# Designing a minibinder against ribosomal protein bS6

The target is bS6, a protein of the small subunit of the bacterial ribosome. The site is a face of its beta sheet, together with neighbouring loops.

Target sequence: MKSYECMLVVNPETKKDELEKLFNKIETLIAKEGGTLEGLKEWGLRRLAYPIDKHKEAFYYILYFGASKNIIPELEGLLRISLPILRYMTTKKFELIKAKDNKKNKGTGSEDNVESEETASNPSEE

Starting binder, a helical design of 72 residues: SPERERYLLKIDYARLKLLEIIEKLKGTEYGEKAKKLAESFMKPDPEENEKSFPKKFKKIMPDLYYFLFINN

Folding the sequences together gives this model.
Amino acid sequence: MKSYECMLVVNPETKKDELEKLFNKIETLIAKEGGTLEGLKEWGLRRLAYPIDKHKEAFYYILYFGASKNIIPELEGLLRISLPILRYMTTKKFELIKAKDNKKNKGTGSEDNVESEETASNPSEE
Amino acid sequence: SPERERYLLKIDYARLKLLEIIEKLKGTEYGEKAKKLAESFMKPDPEENEKSFPKKFKKIMPDLYYFLFINN
């Protein structure tokens, strides 16, 4: 089972019921292909780097899903023909534990508390 | 072009990921790096931000940069 994220850039004029129908179709396709919809994050209305179909803003979402086989071509095939979808991008899940992994390269995990001693070097008078 | 569109989509995704990191890793060194990088996008010239973004990103948060632009 591998985890993926799909960023969706959606036409800002899309009605709420059309969005719900679209997300239902996406969930149904993911399940049909043997995957699981793990979540949906709504990022709201955001400015585009350049106008798309005269729109200067769009609704942004991140779709989280898992699958044991590559279902991305099927998902992106649906997105490609979905009129509310202006753009999409699928990527592997980025693991947020990379900062902790960088700390491990210091040789010991017990040294993480050394930086808390630097707060004591911040004089209250300054 | 398709290469430019994919590049710009990666920039959009990176911006959203930085916001997520700021929320979930607040108070950590990694969260402060994400905040510093996200603040560099708030300048009034979006095209200059787009051109300088890879250099700032690679300098401040190289692991996320390589994930998005090299390994993905």
């Amino acid at each position: 089972m591998k985890s993926y994220e799909c960023m969706l850039v959606v036409n800002p004029e899309t009605k709420k019921d059309e969005l719900e129908k679209l997300f239902n179709k996406i969930e149904t396709l993911i399940a049909k292909e043997g995957g699981t919809l793990e979540g949906l994050k709504e990022w709201g209305l955001r400015r585009l780097a350049y106008p798309i179909d005269k729109h200067k803003e769009a609704f942004y979402y991140i779709l989280y899903f898992g699958a044991s086989k590559n279902i991305i071509p099927e998902l992106e095939g649906l997105l490609r023909i979905s009129l509310p979808i202006l753009r999409y991008m699928t990527t592997k899940k980025f693991e947020l534990i990379k900062a902790k992994d960088n700390k491990k390269n210091k040789g010991t995990g017990s040294e993480d508390n050394v930086e808390s001693e630097e707060t004591a070097s911040n004089p209250s008078e300054e | 072009s398709p290469e430019r569109e994919r590049y710009l989509l990666k920039i959009d995704y990176a911006r959203l990921k930085l916001l997520e990191i700021i929320e979930k890793l607040k108070g950590t060194e990694y969260g402060e790096k994400a905040k510093k990088l996200a603040e560099s996008f708030m300048k009034p010239d979006p095209e200059e931000n787009e051109k300088s973004f890879p250099k700032k990103f690679k300098k401040i948060m190289p692991d996320l940069y390589y994930f998005l632009f090299i390994n993905n």

The binder's first helix lies across target M7, W43, Y60, I62 and M89, while its fourth helix meets target F94. Every structure and binding effect described here is a computational prediction, not a measurement.

Each mutant is made from and compared with the reference, the best design so far, which changes only when a mutant outperforms it. Residues belong to the binder unless identified as the target's.

## L9W/E29D

Problem: How does L9W/E29D compare with the starting design?

Solution: It underperforms in silico. L9 rests against target M7, R87 and M89, whereas W9 meets target R87 and Y88. The binder shifts, and D12 replaces its E5 as the salt-bridge partner of target R87. Tryptophan may fit poorly here, though E29D, which makes no lasting contact, could contribute.

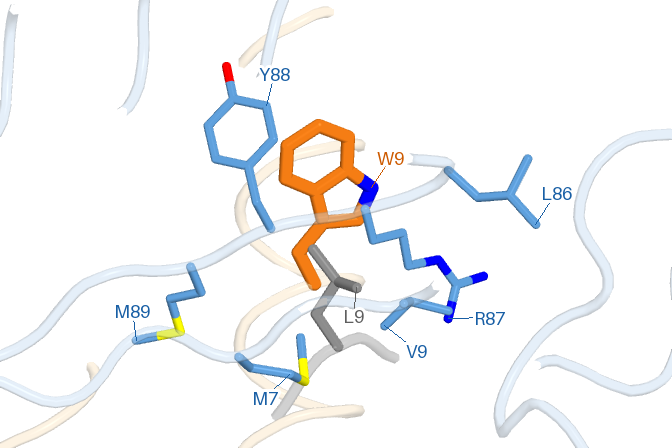
L9W near target M7, R87 and M89, with the old side chain gray, the new one orange and target residues blue. In every panel, a dashed line is a polar contact in that particular model; some don't hold up in repeat predictions, and the text doesn't count them.

## D12V/K17Y/F67W

Problem: What does D12V/K17Y/F67W do?

Solution: Predicted binding is far weaker. The mutations remove D12's hydrogen bond to target Y60 and K17's salt bridge to target E5, and enlarge the ring beside target F94. The mutant cannot be placed reliably, so its contacts are unknown.

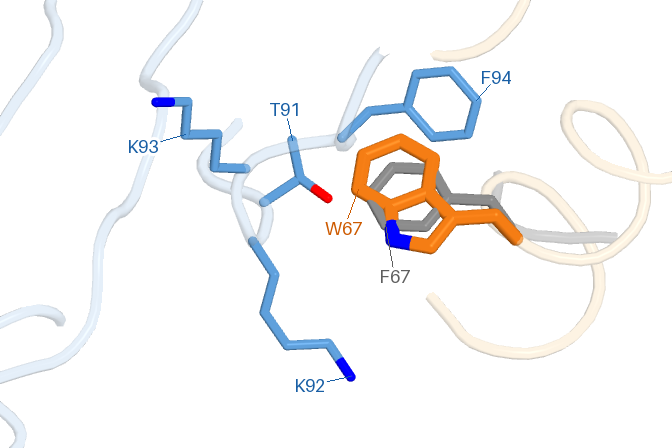
F67W, overlaid on the reference pose, beside target K92, K93 and F94.

## K24E/M61D/D63E

Problem: How does the more acidic K24E/M61D/D63E fare?

Solution: Predicted affinity is about the same. Position 24 touches target L96 with either charge, perhaps through its side-chain carbons. D61 only grazes target E95, and position 63 stays marginal. The reference stands.

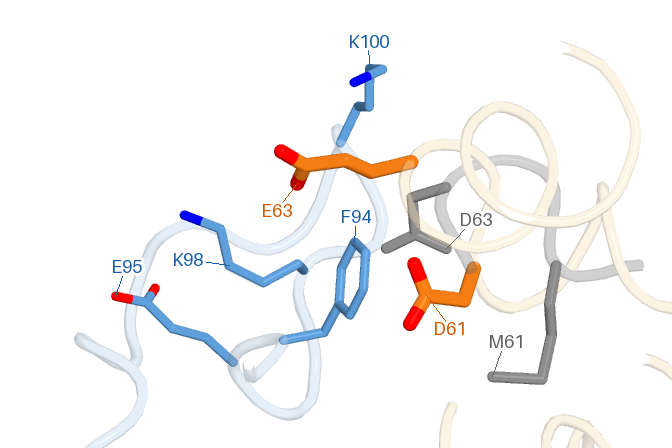
D63E and M61D near target F94, E95 and K100, with the old binder overlaid on the new pose.

## K17L/F67S

Problem: What follows from K17L/F67S?

Solution: It roughly matches the reference in silico. Position 17 trades its salt bridge with target E5 for contact with target F94. S67 keeps target F94 but no longer reaches target K92 and K93. The new nonpolar contact may offset these losses.

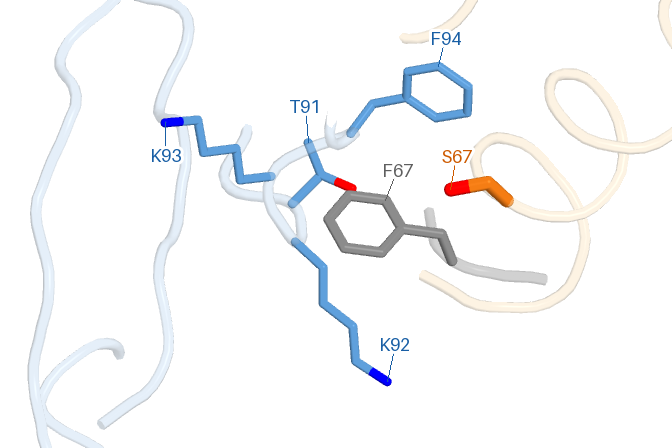
F67S beside target K92, K93 and F94.

## L19K/E29Q

Problem: Does L19K/E29Q change predicted binding?

Solution: Hardly at all. Like leucine, K19 lies against target W43, which may explain why it is tolerated despite the nearby positive charge of target R46. Q29 just brushes target E117.

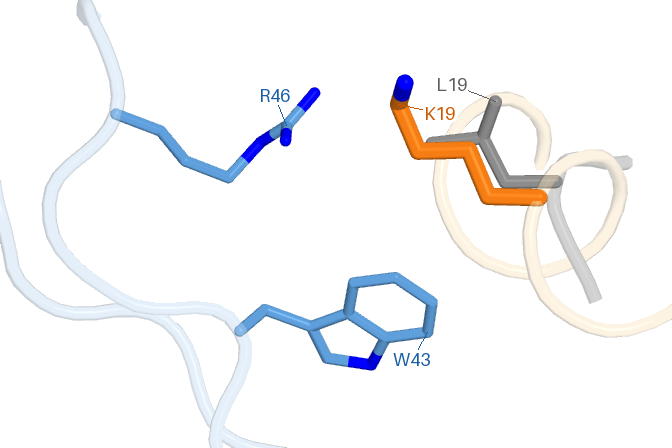
L19K beside target W43 and R46.

## L9A/L16V/L25I

Problem: What happens when L9A/L16V/L25I replaces three leucines?

Solution: Predicted affinity falls. A9 and V16 both lose target M7, V16 also loses target R46, and I25 gives up a faint contact with target L96. The shorter side chains at 9 and 16 probably cover the sheet less well.

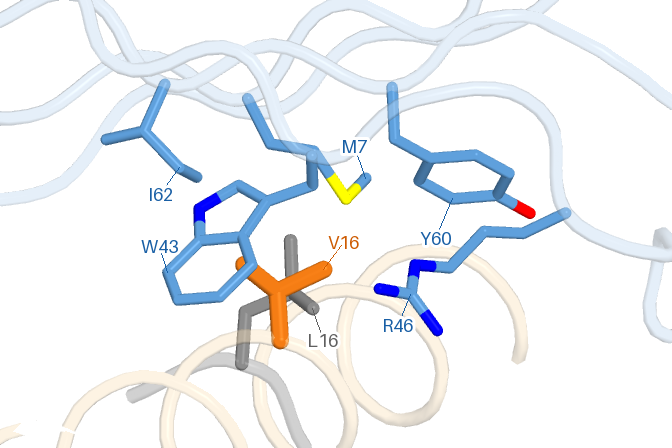
L16V among target M7, W43, R46, Y60 and I62.

## L9M/D12N/L16M

Problem: Where does L9M/D12N/L16M stand against the reference?

Solution: It brings a large predicted loss. M9 keeps leucine's partners and adds target V9 and Y88, but N12 loses the hydrogen bond to target Y60, and M16 loses target M7, R46 and I62. Similar size seems insufficient to preserve this central patch.

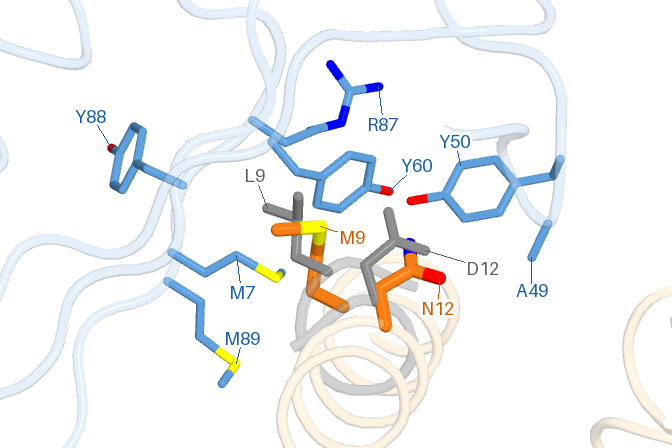
L9M and D12N near target M7, Y60, R87 and M89.

## L9I/R15M/F67Y

Problem: What is the effect of L9I/R15M/F67Y?

Solution: Predicted binding is weaker. I9 loses target M7, possibly because it branches closer to the backbone. Y67 hydrogen-bonds to the backbone of target K92 and F94 but gives up packing against target K92 and K93. Neither residue at 15 makes a stable contact.

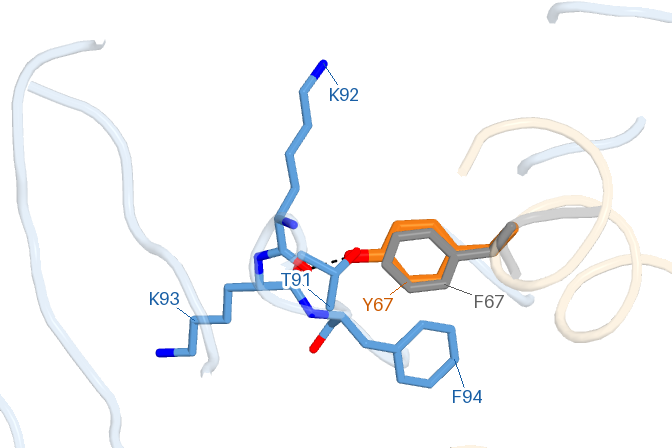
F67Y near target K92 and F94, with the old binder overlaid on the new pose.

## L25F/K43E

Problem: How does L25F/K43E fare?

Solution: It outperforms the reference in silico and replaces it. F25 settles against target L96, which leucine only grazed. Position 43, previously unengaged, forms a salt bridge with target R47, and P44 meets target R47 and L48. The larger nonpolar surface, the complementary charge or both could be responsible.

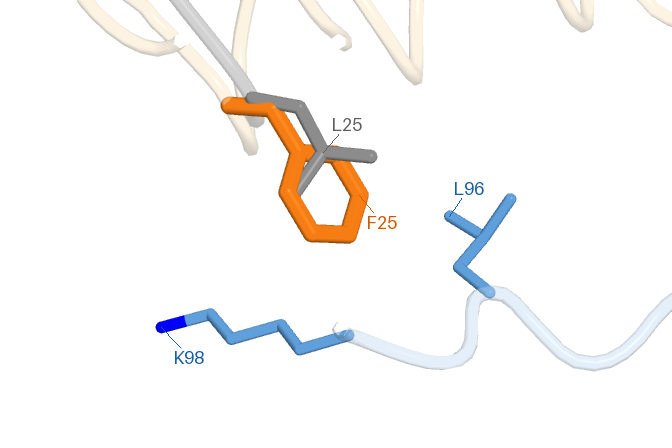
L25F beside target L96 and K98.

## P2A/F25G/D63E

Problem: What does P2A/F25G/D63E do to this reference?

Solution: The result is a predicted loss. Lacking a side chain, G25 lets go of target L96, the likeliest cause. E63 engages target F94 more fully than aspartate did, and position 2 stays off the interface.

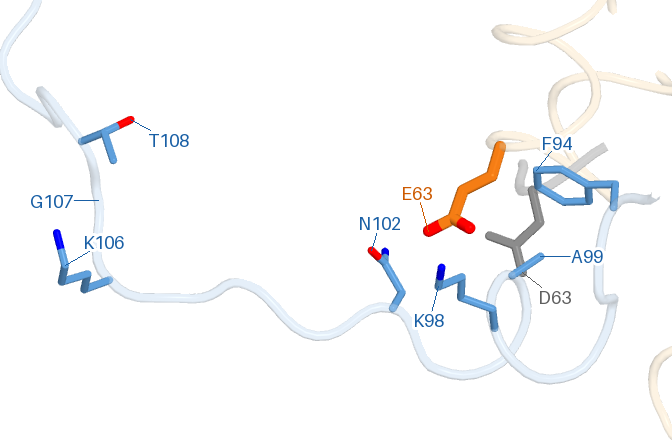
D63E near target F94, K98 and A99.

## Y30R/S40K/N49L

Problem: Which way does Y30R/S40K/N49L move predicted affinity?

Solution: Predicted affinity rises, and all three mutations carry forward. None of the replaced residues holds the target steadily in the reference. R30 now forms a salt bridge with target D101, L49 skims target A49, and K40 stays free. F25 also reaches target I97, so gains along this stretch plausibly outweigh P44's lost contacts.

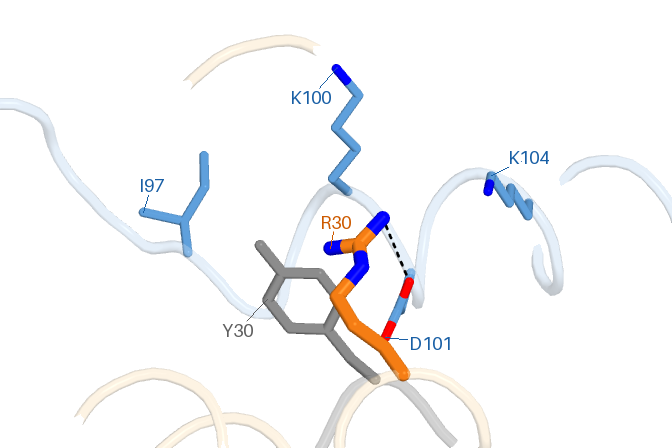
Y30R near target I97 and D101, with the old binder overlaid on the new pose.

## K26P/S52E/F57L

Problem: What follows from K26P/S52E/F57L?

Solution: A predicted gain makes this the reference. None of these positions has a lasting target contact before or after, so their contacts do not explain the result. The effect may be indirect: the binder shifts, bringing R4 against target Y50, K10 against target M89 and K17 against target F94.

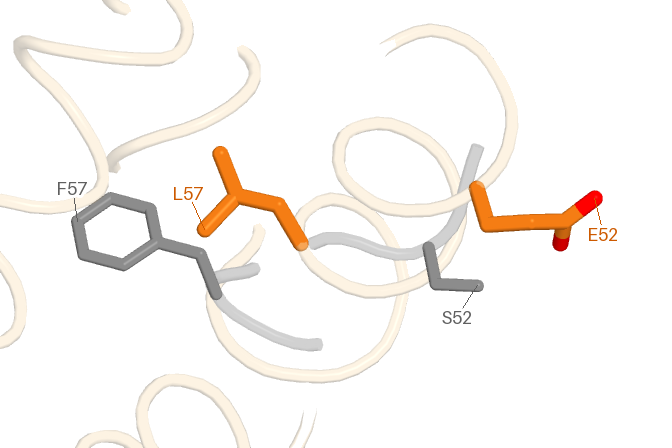
S52E and F57L, with no target residue near enough to draw.

## E23W/G27N/P46F

Problem: How does E23W/G27N/P46F compare?

Solution: This mutant underperforms in silico. E23 pairs with target K41 and touches target W43, whereas W23 merely grazes that lysine. F46 adds target P51 and N27 brushes target K104 and N105, but R4 and E50 lose their hydrogen bonds to target Y50. The added bulk apparently cannot replace these polar interactions.

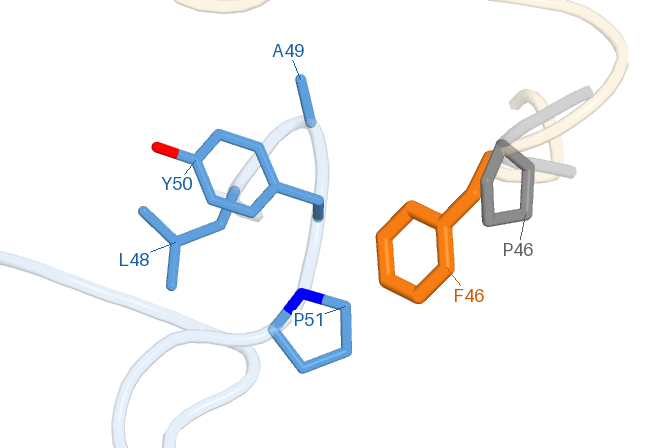
P46F beside target A49, Y50 and P51.

## L9Y/P46W/L64Y

Problem: What comes of adding aromatic rings with L9Y/P46W/L64Y?

Solution: Predicted affinity falls sharply. Y9 loses target M7, W46 trades target A49 for target P51, and Y64 stays on target F94. Binder E5 also parts from target R87, and R4 from target Y50, suggesting that the rings unseat the start of the first helix.

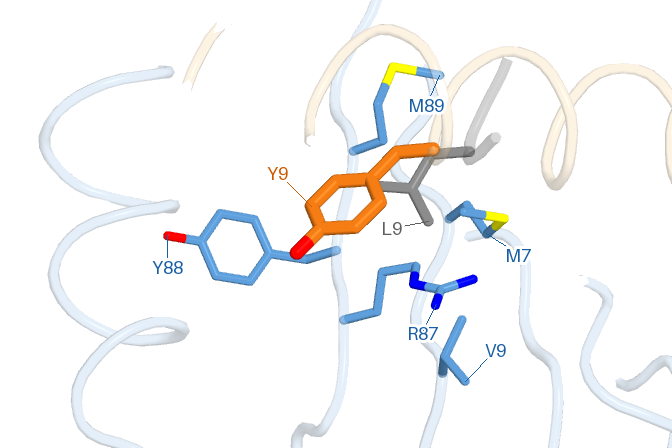
L9Y near target M7, R87 and M89.

## R4M/P44T/E50T

Problem: Does R4M/P44T/E50T change predicted binding?

Solution: Yes, predicted binding is much weaker. R4 and E50 both hydrogen-bond to target Y50, while M4 and T50 find no stable partner. Position 44 is unengaged either way. Those hydrogen bonds probably matter, though neither is tested alone.

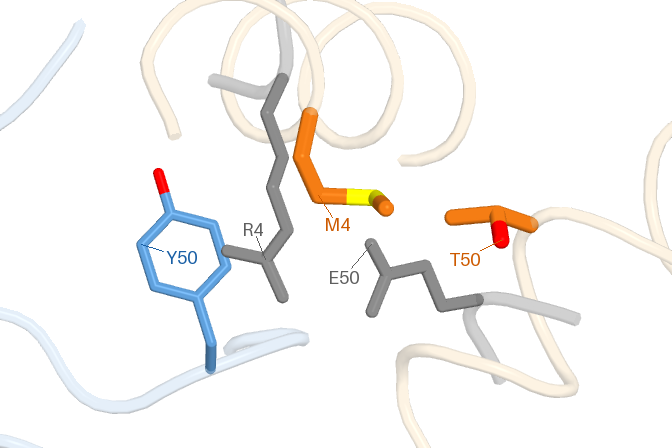
R4M and E50T around target Y50.

## R6S/D12I/R30L

Problem: What is the effect of R6S/D12I/R30L?

Solution: It gives a predicted loss. S6 leaves target M89. I12 and L30 retain nonpolar contacts but cannot make the side-chain hydrogen bonds to target Y60 and the backbone of target L96, respectively. R4 also loses target Y50. Packing alone seems a poor substitute.

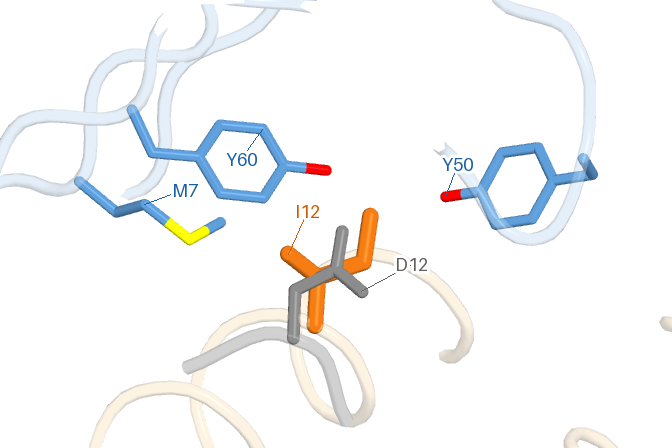
D12I among target M7, Y50 and Y60.

## F25G/R30K/D63E

Problem: Where does F25G/R30K/D63E stand?

Solution: It underperforms the reference in silico. G25 loses target L96 and I97. K30 touches target L96 without arginine's backbone hydrogen bond, and E63 trades target K98 for that same leucine. Both F25G mutants also carry D63E, but its presence in an earlier neutral mutant makes glycine the likelier shared cause.

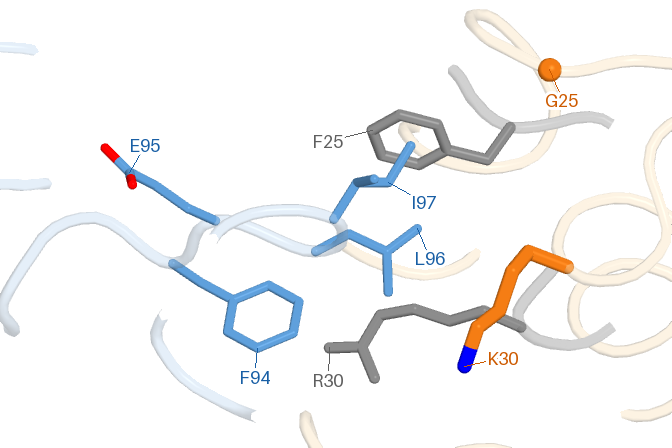
R30K and F25G near target L96 and I97.

## The resulting design

The best design overall combines L25F/K43E, Y30R/S40K/N49L and K26P/S52E/F57L. It far outperforms the start in silico, and its interface is modelled with confidence.

Final sequence: SPERERYLLKIDYARLKLLEIIEKFPGTERGEKAKKLAEKFMEPDPEELEKEFPKKLKKIMPDLYYFLFINN

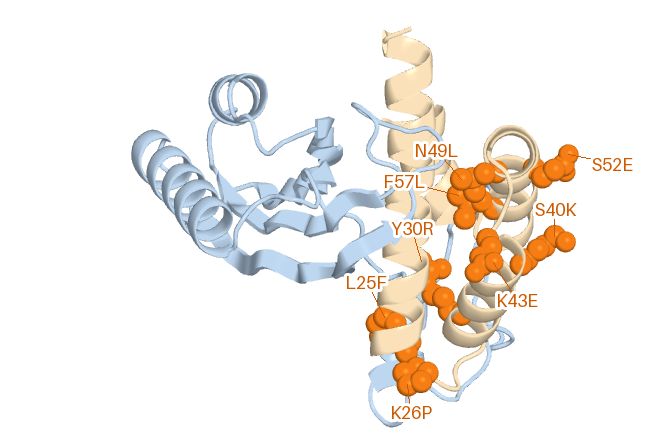
The final complex, with the target pale blue, the binder pale orange and side chains that differ from the start as orange spheres.

## What bS6 wants from a binder

Because the mutations come in groups, preferences at single positions are inferences. Along the first helix, the predictions favor leucines at 9 and 16 over target M7, and aspartate at 12 to hydrogen-bond with target Y60. Y13, never varied, hydrogen-bonds to target E5. Binder E5 and E23 flank this core with salt bridges to target R87 and K41.

Around the core, the predictions favor hydrogen-bonding R4 and E50 at target Y50, and an aromatic F25 with R30 along target L96 and I97. L64 and F67 cover target F94. Positions 19 and 24 appear tolerant, as do 17 and 67 when changed together to leucine and serine.

The predictions argue against shrinking, enlarging or reshaping the central leucines, replacing D12, putting glycine at 25, or removing the polar partners of target Y50.